# Fitting a nanobody to a STAS/SEC14 domain protein

How does a binder hold a surface made largely of small side chains, prolines and exposed backbone? That is the problem posed by this patch of helices and loops on a STAS/SEC14 domain-containing protein from Aquabacterium sp. Nothing here is measured: every structure and outcome is a prediction.

Target: MPYTMAFDQEGSYLTVIHTGLVTLDELERGRIEATQRLQDANCLRMMVNLLGKQQELSAFDLYRFNVGNAAALPPLLRVAVLHRPEHRREADYMAELAQRSGINLNVFTQHDLAIEWLLSGQRLSDLPLA

Starting nanobody: QVQLQESGGGLVQPGGSLRLSCAASGLTFSNFWMSWYRQAPGKERELVATTLSNSPITQYADSVKGRFTISRDNAKNTVSLQMNSLKPEDTAVYYCNLRLVSWDDIDLYWGQGTQVTVSS

In silico complex, binder last:
Amino acid sequence: MPYTMAFDQEGSYLTVIHTGLVTLDELERGRIEATQRLQDANCLRMMVNLLGKQQELSAFDLYRFNVGNAAALPPLLRVAVLHRPEHRREADYMAELAQRSGINLNVFTQHDLAIEWLLSGQRLSDLPLA
Amino acid sequence: QVQLQESGGGLVQPGGSLRLSCAASGLTFSNFWMSWYRQAPGKERELVATTLSNSPITQYADSVKGRFTISRDNAKNTVSLQMNSLKPEDTAVYYCNLRLVSWDDIDLYWGQGTQVTVSS
């Protein structure tokens, strides 16, 4: 099992933890399971913990992952991604792609800031003002 | 080219009801999210309700659960928002949004908005 997932004690958000060599296929499989659990629990908050991920994905794989996210992730879902500081390029690109697609996703290096953001808002991702 | 047209806004007393409608034209893809957003004066735009084109999935912001119902007519490419038990806090411009996903691209489309005013 290349990833694990569990709700926090209060059931306020789902945490998905990826470790090791994380592939696009693993991320896509994790998304399918996570969205089912979120729907079953009627939960709109998810933490994706990537601190244990060894290598960055390619820009091409990140783009393809974002297209799948746009198809599968409901617009109301808030997603906090926790990443290593050395993976900042990947994280910034992931956030940029999500913003352009209307996905409410933010990236963090500090767990407490990620949780604060995840629990603080009813606010949607910032939408481009045309 | 996809275009969205909202209708059904207006002035209503607290406790009243309105039904918003959004008709999409130029749509040829089958995998999309249709959503209602709203923006009150001085506030950020917020998602109110959303539905997926080929699934029974619907989701609502906590502030409207039990009062608002999103529905769709896929044959007419129309999404509606039934708004019951309206409150002054529901006063906003309501926007229809479509997130269209193809194999290699994501497009967002917005309507022009329809005003809803709930006033005692």

Numbering is sequential along each chain rather than by an antibody scheme. CDR1, CDR2 and CDR3 are the nanobody's binding loops, and residues are the binder's unless assigned to the target.

## W33F+I57T+I106L

Does W33F+I57T+I106L weaken binding? Yes, predicted binding falls sharply. In the starting design, Trp33 in CDR1 hydrogen-bonds to the target's backbone, Ile57 in CDR2 grazes target Gln39, and Ile106 in CDR3 rests against target Asn66, Val67, Ala70 and Ser101. The variant has no reliable pose, and no single change can be blamed.

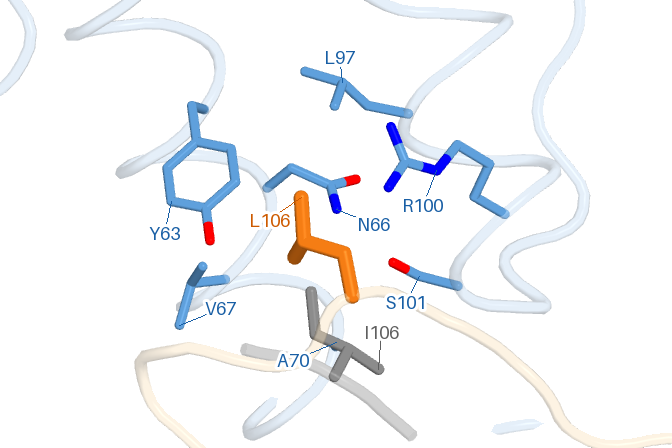
I106L is shown near target Val67, Ala70 and Ser101, with the old side chain gray, the new one orange and target residues blue. Each close-up shows one of several predicted models, with close polar atoms joined by dashes; only those that persist from model to model count as bonds in the text.

## W33G

Does W33G help or hurt? It hurts predicted binding badly. Trp33 hydrogen-bonds to the backbone of target Ala70 and Ala71 and covers target Leu73, Pro74 and Pro75. Glycine has neither the broad ring nor its NH donor, which probably explains why no convincing complex emerges.

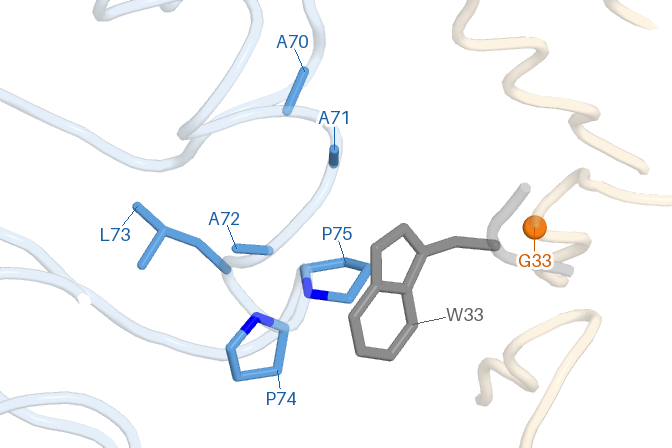
W33G is shown beside target Ala70 through Pro75.

## R99F

Does R99F make this binder stickier to the target? No, it is predicted to be far less sticky. Arg99 in CDR3 hydrogen-bonds to the target's backbone at Ala70, Leu73, Ser101 and Gly102. A phenyl ring cannot donate those bonds, a likely reason the binder's placement becomes uncertain.

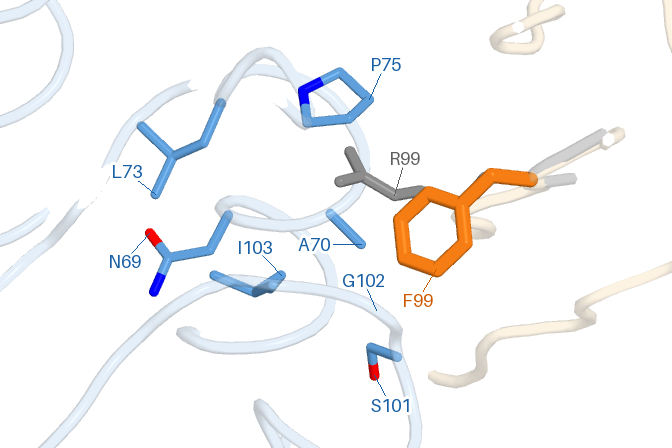
R99F is laid onto the earlier pose near target Ala70, Leu73 and Gly102.

## L52R+D104G+D105E

Would L52R+D104G+D105E strengthen how the binder grips the target? Yes, modelled binding strengthens, and this becomes the current lead. In CDR2, Leu52 only brushes target Ala71, whereas Arg52 hydrogen-bonds to its backbone. In CDR3, Gly104 keeps the bond to target Tyr63, which needs only the binder's main chain, and Glu105 remains marginal. The new bond may contribute, but this variant cannot separate the changes.

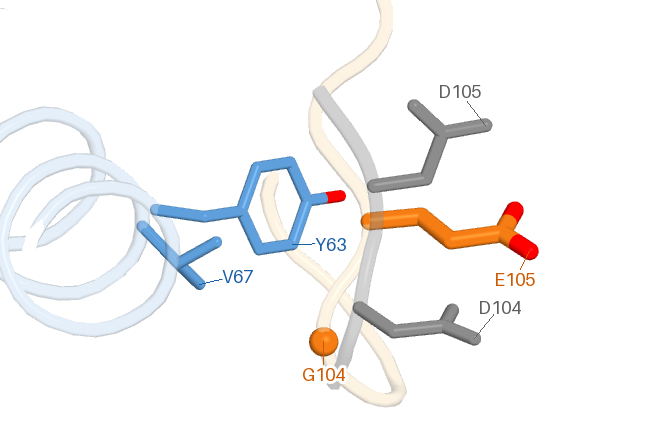
D104G+D105E is shown near target Tyr63 and Val67.

## R99Y+V101T+G104R

Does R99Y+V101T+G104R weaken binding? Yes, severely in the prediction, leaving no dependable pose. These CDR3 changes remove Arg99's donors, put a hydroxyl where Val101 meets target Ala70 and Ala71, and add bulk near target Tyr63. Given R99F, losing the arginine may be enough.

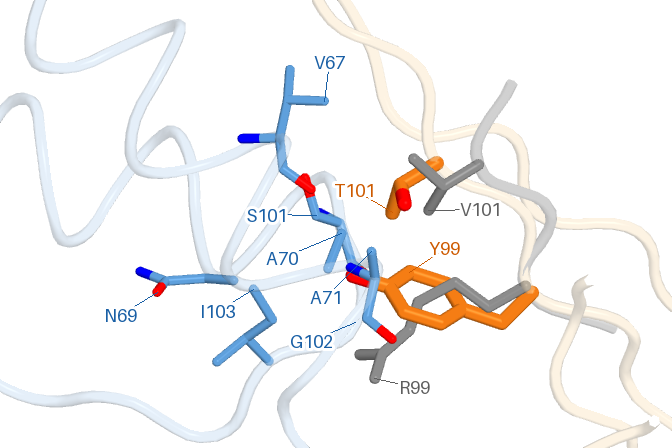
R99Y+V101T is laid onto the earlier pose near target Ala70 and Ala71.

## T50I+R52Q+V101L

Does T50I+R52Q+V101L help or hurt? It is expected to hurt greatly. In the current lead, Thr50 in CDR2 lies against target Pro75, Arg52 bonds to target Ala71, and Val101 covers target Ala70 and Ala71. The variant cannot be placed reliably, perhaps through crowding or the loss of Arg52.

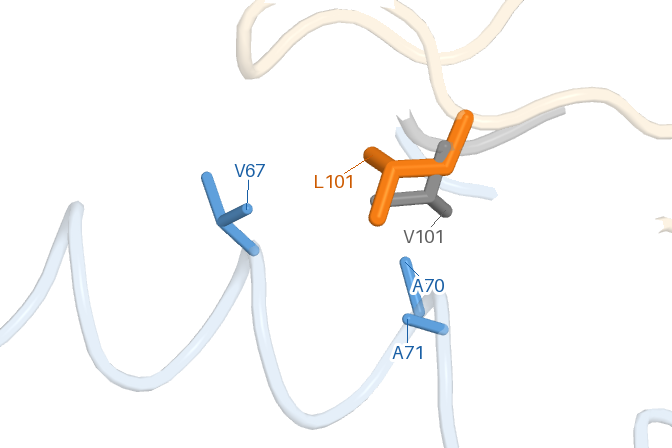
V101L is shown beside target Val67, Ala70 and Ala71.

## I106V

Does I106V make the binder stickier? Yes, it is predicted to be stickier and becomes the current lead. Valine, one carbon smaller, gives up target Asn66 but still meets target Val67, Ala70 and Ser101. Arg99 also regains a bond to the backbone of target Ser101, missing in the previous lead, so the trim may let CDR3 settle better.

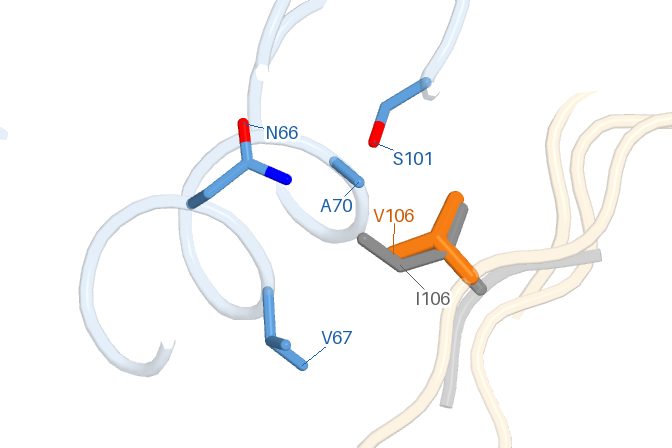
I106V is shown among target Asn66, Val67, Ala70 and Ser101.

## V106Y

Would V106Y strengthen the grip? No, the computed grip is much weaker, with no credible pose. Tyrosine is probably too large for the space valine fills between target Val67, Ala70 and Ser101.

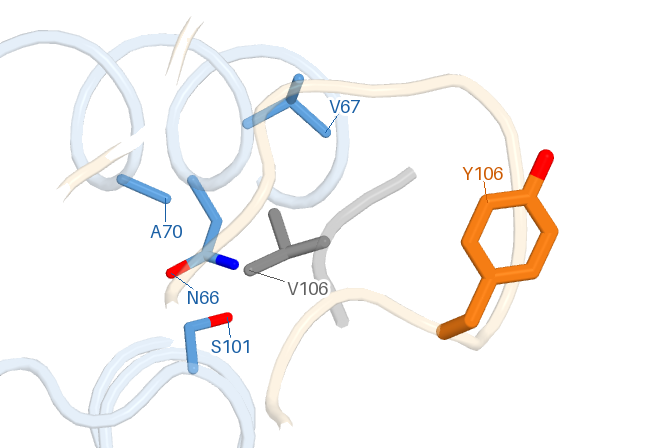
V106Y is laid onto the earlier pose near target Val67, Ala70 and Ser101.

## N54I

Does N54I weaken binding? No, predicted binding looks unaffected. Neither the polar nor the greasy side chain makes lasting target contact from this CDR2 position, and Asn54 stays.

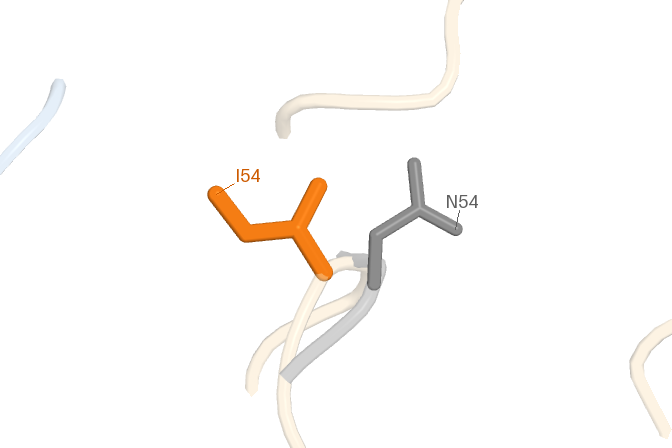
N54I is shown with no target residue nearby.

## L100T

Does L100T help or hurt? Neither, by prediction, so it is not kept. This CDR3 position has no steady target contact with either side chain. Val101 gains contact with target Val67 while Arg99 loses its bond to target Ser101, possibly an even trade.

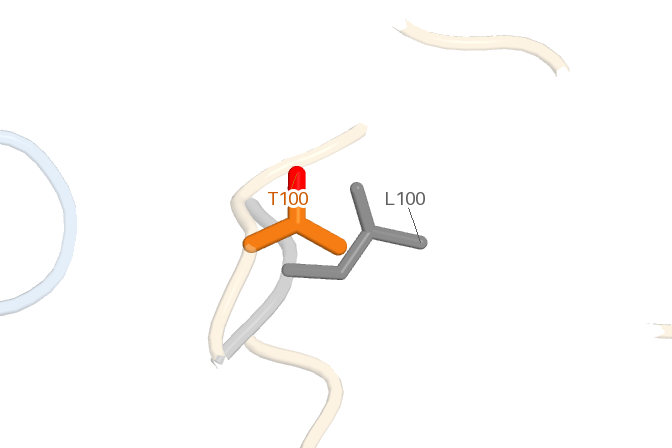
L100T is shown with no target residue in range.

## W103N

Does W103N make the binder stickier? Yes, it is modelled as stickier and joins the current lead. Neither tryptophan nor asparagine consistently touches the target from this CDR3 position, so the contacts do not explain the gain.

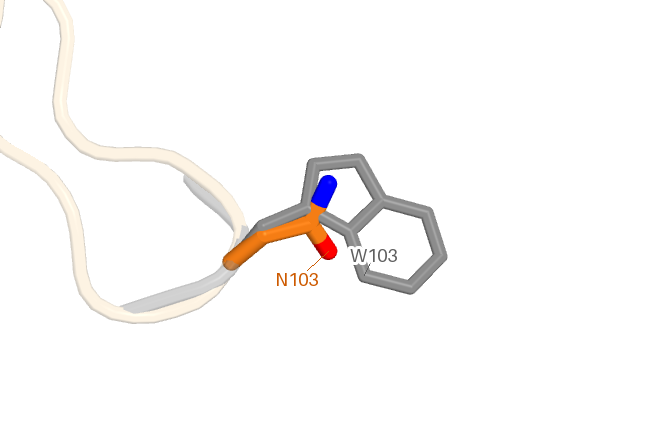
W103N is shown with no target residue close enough to draw.

## R99E

Would R99E strengthen the grip? No, it weakens the predicted grip drastically, and the pose becomes unreliable. Arg99 presumably donates its hydrogen bonds to the target's backbone carbonyl oxygens. Glutamate cannot do so, and would face them with a negative charge.

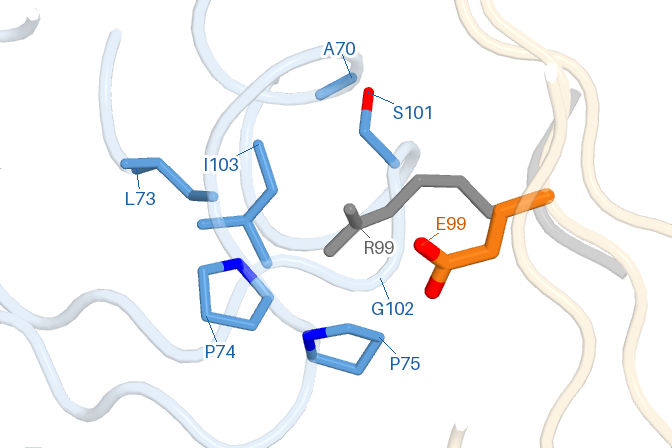
R99E is laid onto the earlier pose near target Ala70, Leu73, Ser101 and Gly102.

## R52L

Does R52L weaken binding? Yes, it is predicted to. Restoring leucine removes the bond to target Ala71, the pose shifts, and Leu108 in CDR3 loses target Gly102. This isolates Arg52's value in the current lead and suggests it contributes to the earlier gain.

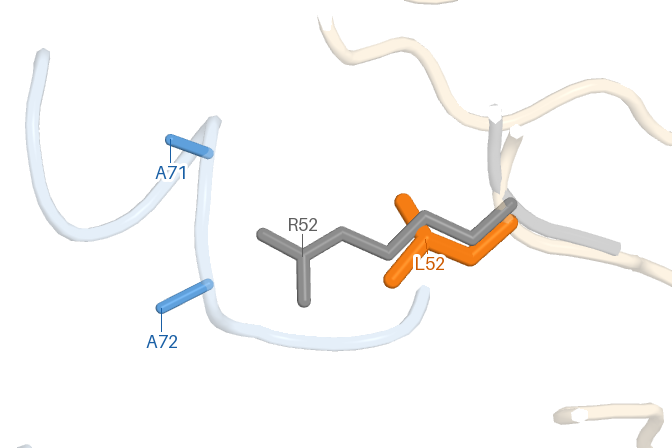
R52L is shown beside target Ala71 and Ala72.

## F29I+F32A+L100T

Does F29I+F32A+L100T help or hurt? Neither: computed binding is about the same, and the current lead stands. The two CDR1 positions and position 100 lack steady target contact before and after. Arg99 again loses its bond to target Ser101, suggesting that this particular bond is dispensable.

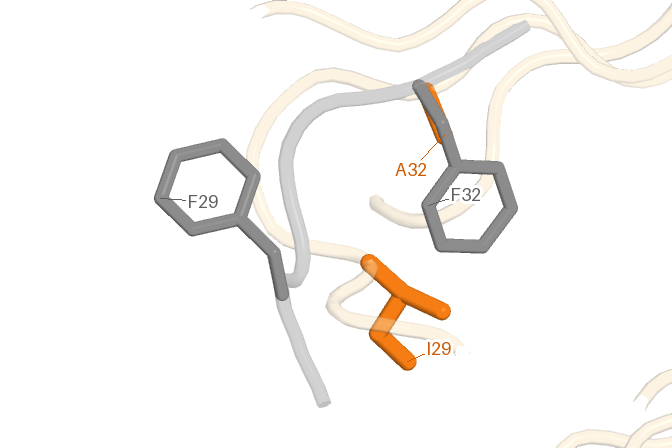
F29I+F32A is shown with the old binder laid onto the new pose and no target residue nearby.

## Q59M+R99S+L108Q

Does Q59M+R99S+L108Q make the binder stickier? No, far less sticky in the prediction, with no trustworthy pose. In the current lead, Gln59 in CDR2 meets target Pro74, and Leu108 covers target Ser101 and Gly102. Either change could matter, but serine is probably too short to replace Arg99's bonds.

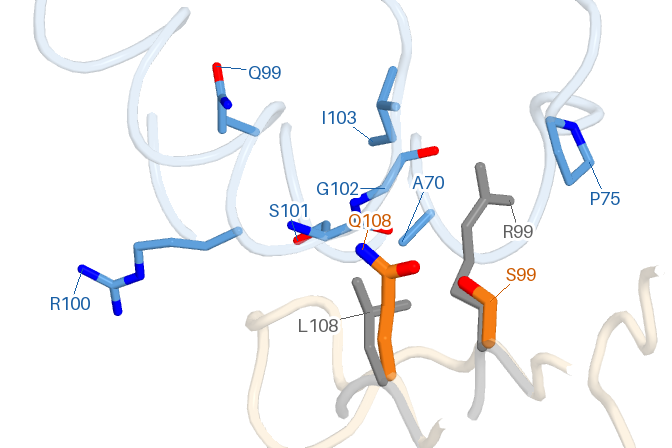
R99S+L108Q is laid onto the earlier pose near target Ala70, Ser101 and Gly102.

## S35D

Would S35D strengthen the grip? No, the modelled grip is far weaker. Ser35 in CDR1 skims target Pro75, whereas aspartate presses against it, and Leu108 loses target Gly102. The added contact probably cannot repay the cost of stripping water from a charge beside a nonpolar ring.

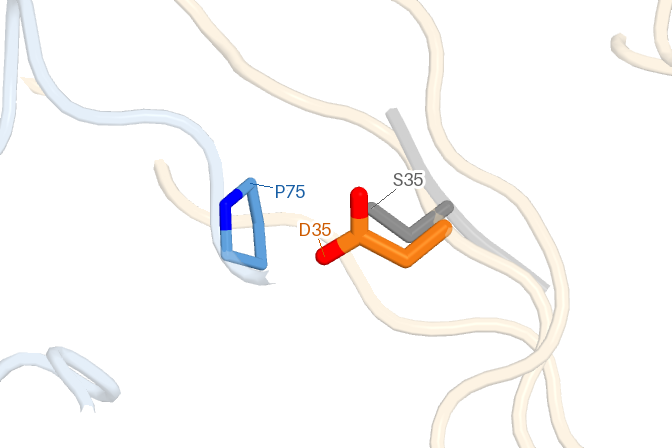
S35D is shown beside target Pro75.

## R52E+G104Y+L108F

Does R52E+G104Y+L108F weaken binding? Yes, the predicted loss is large. Glu52 lacks arginine's bond to target Ala71, and Trp33 loses contact with target Leu73. Tyr104 keeps the main-chain bond to target Tyr63, and Phe108 still covers target Ser101 and Gly102. Losing Arg52 probably contributes, though the new rings may too.

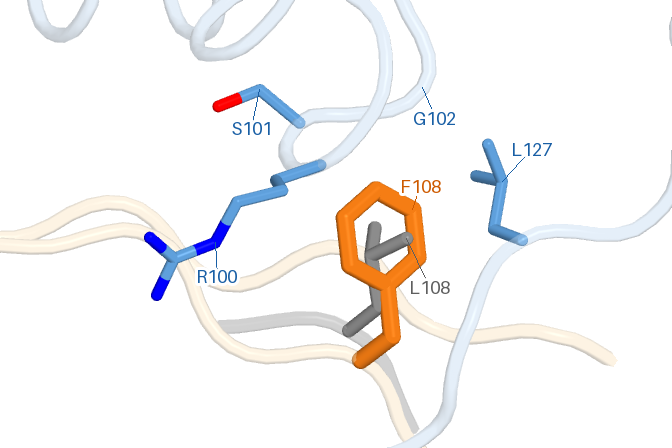
L108F is shown near target Arg100, Ser101, Gly102 and Leu127.

## L108Y

Does L108Y help or hurt? It hurts computed binding heavily, leaving no clear pose. Leucine lies against target Ser101 and Gly102, where tyrosine's extra length and hydroxyl may fit poorly.

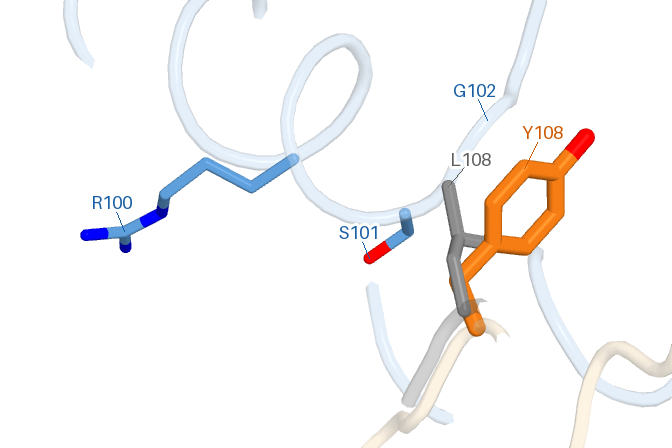
L108Y is shown near target Arg100, Ser101 and Gly102.

## The resulting design

The best design carries L52R+W103N+D104G+D105E+I106V. It is predicted to bind far better than the start, through a confidently modelled interface in which Glu105 also hydrogen-bonds to target Tyr63.

Final nanobody: QVQLQESGGGLVQPGGSLRLSCAASGLTFSNFWMSWYRQAPGKERELVATTRSNSPITQYADSVKGRFTISRDNAKNTVSLQMNSLKPEDTAVYYCNLRLVSNGEVDLYWGQGTQVTVSS

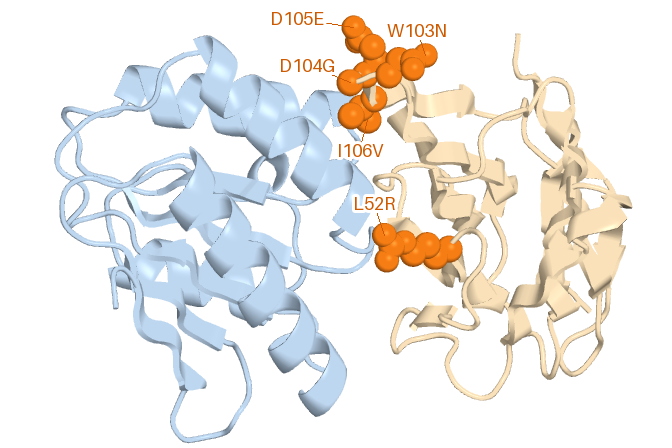
The final complex is shown with the target pale blue, the binder pale orange and the changed side chains as orange spheres.

## What does this target want from a binder?

The predictions favor hydrogen-bond donors that reach the target's exposed backbone. Arg99 ties together the target stretches around Ala70 and Gly102, while Trp33 and Arg52 bond to target Ala71, and Trp33's ring covers target Leu73 through Pro75.

Around these, they favor modest aliphatic side chains: valine at 106, leucine at 108 and, less certainly, valine at 101. Framework Leu47, with Thr50 and Gln59, adds packing on the target's prolines, though none is tested alone. Position 104 binds through its main chain. Away from the contacts, positions 29, 32, 54 and 100 tolerate the changes tried, and asparagine is preferred to tryptophan at 103.

The predictions argue against replacing Trp33, Arg52 or Arg99, putting tyrosine at 106 or 108, and placing a negative charge at 35 against target Pro75.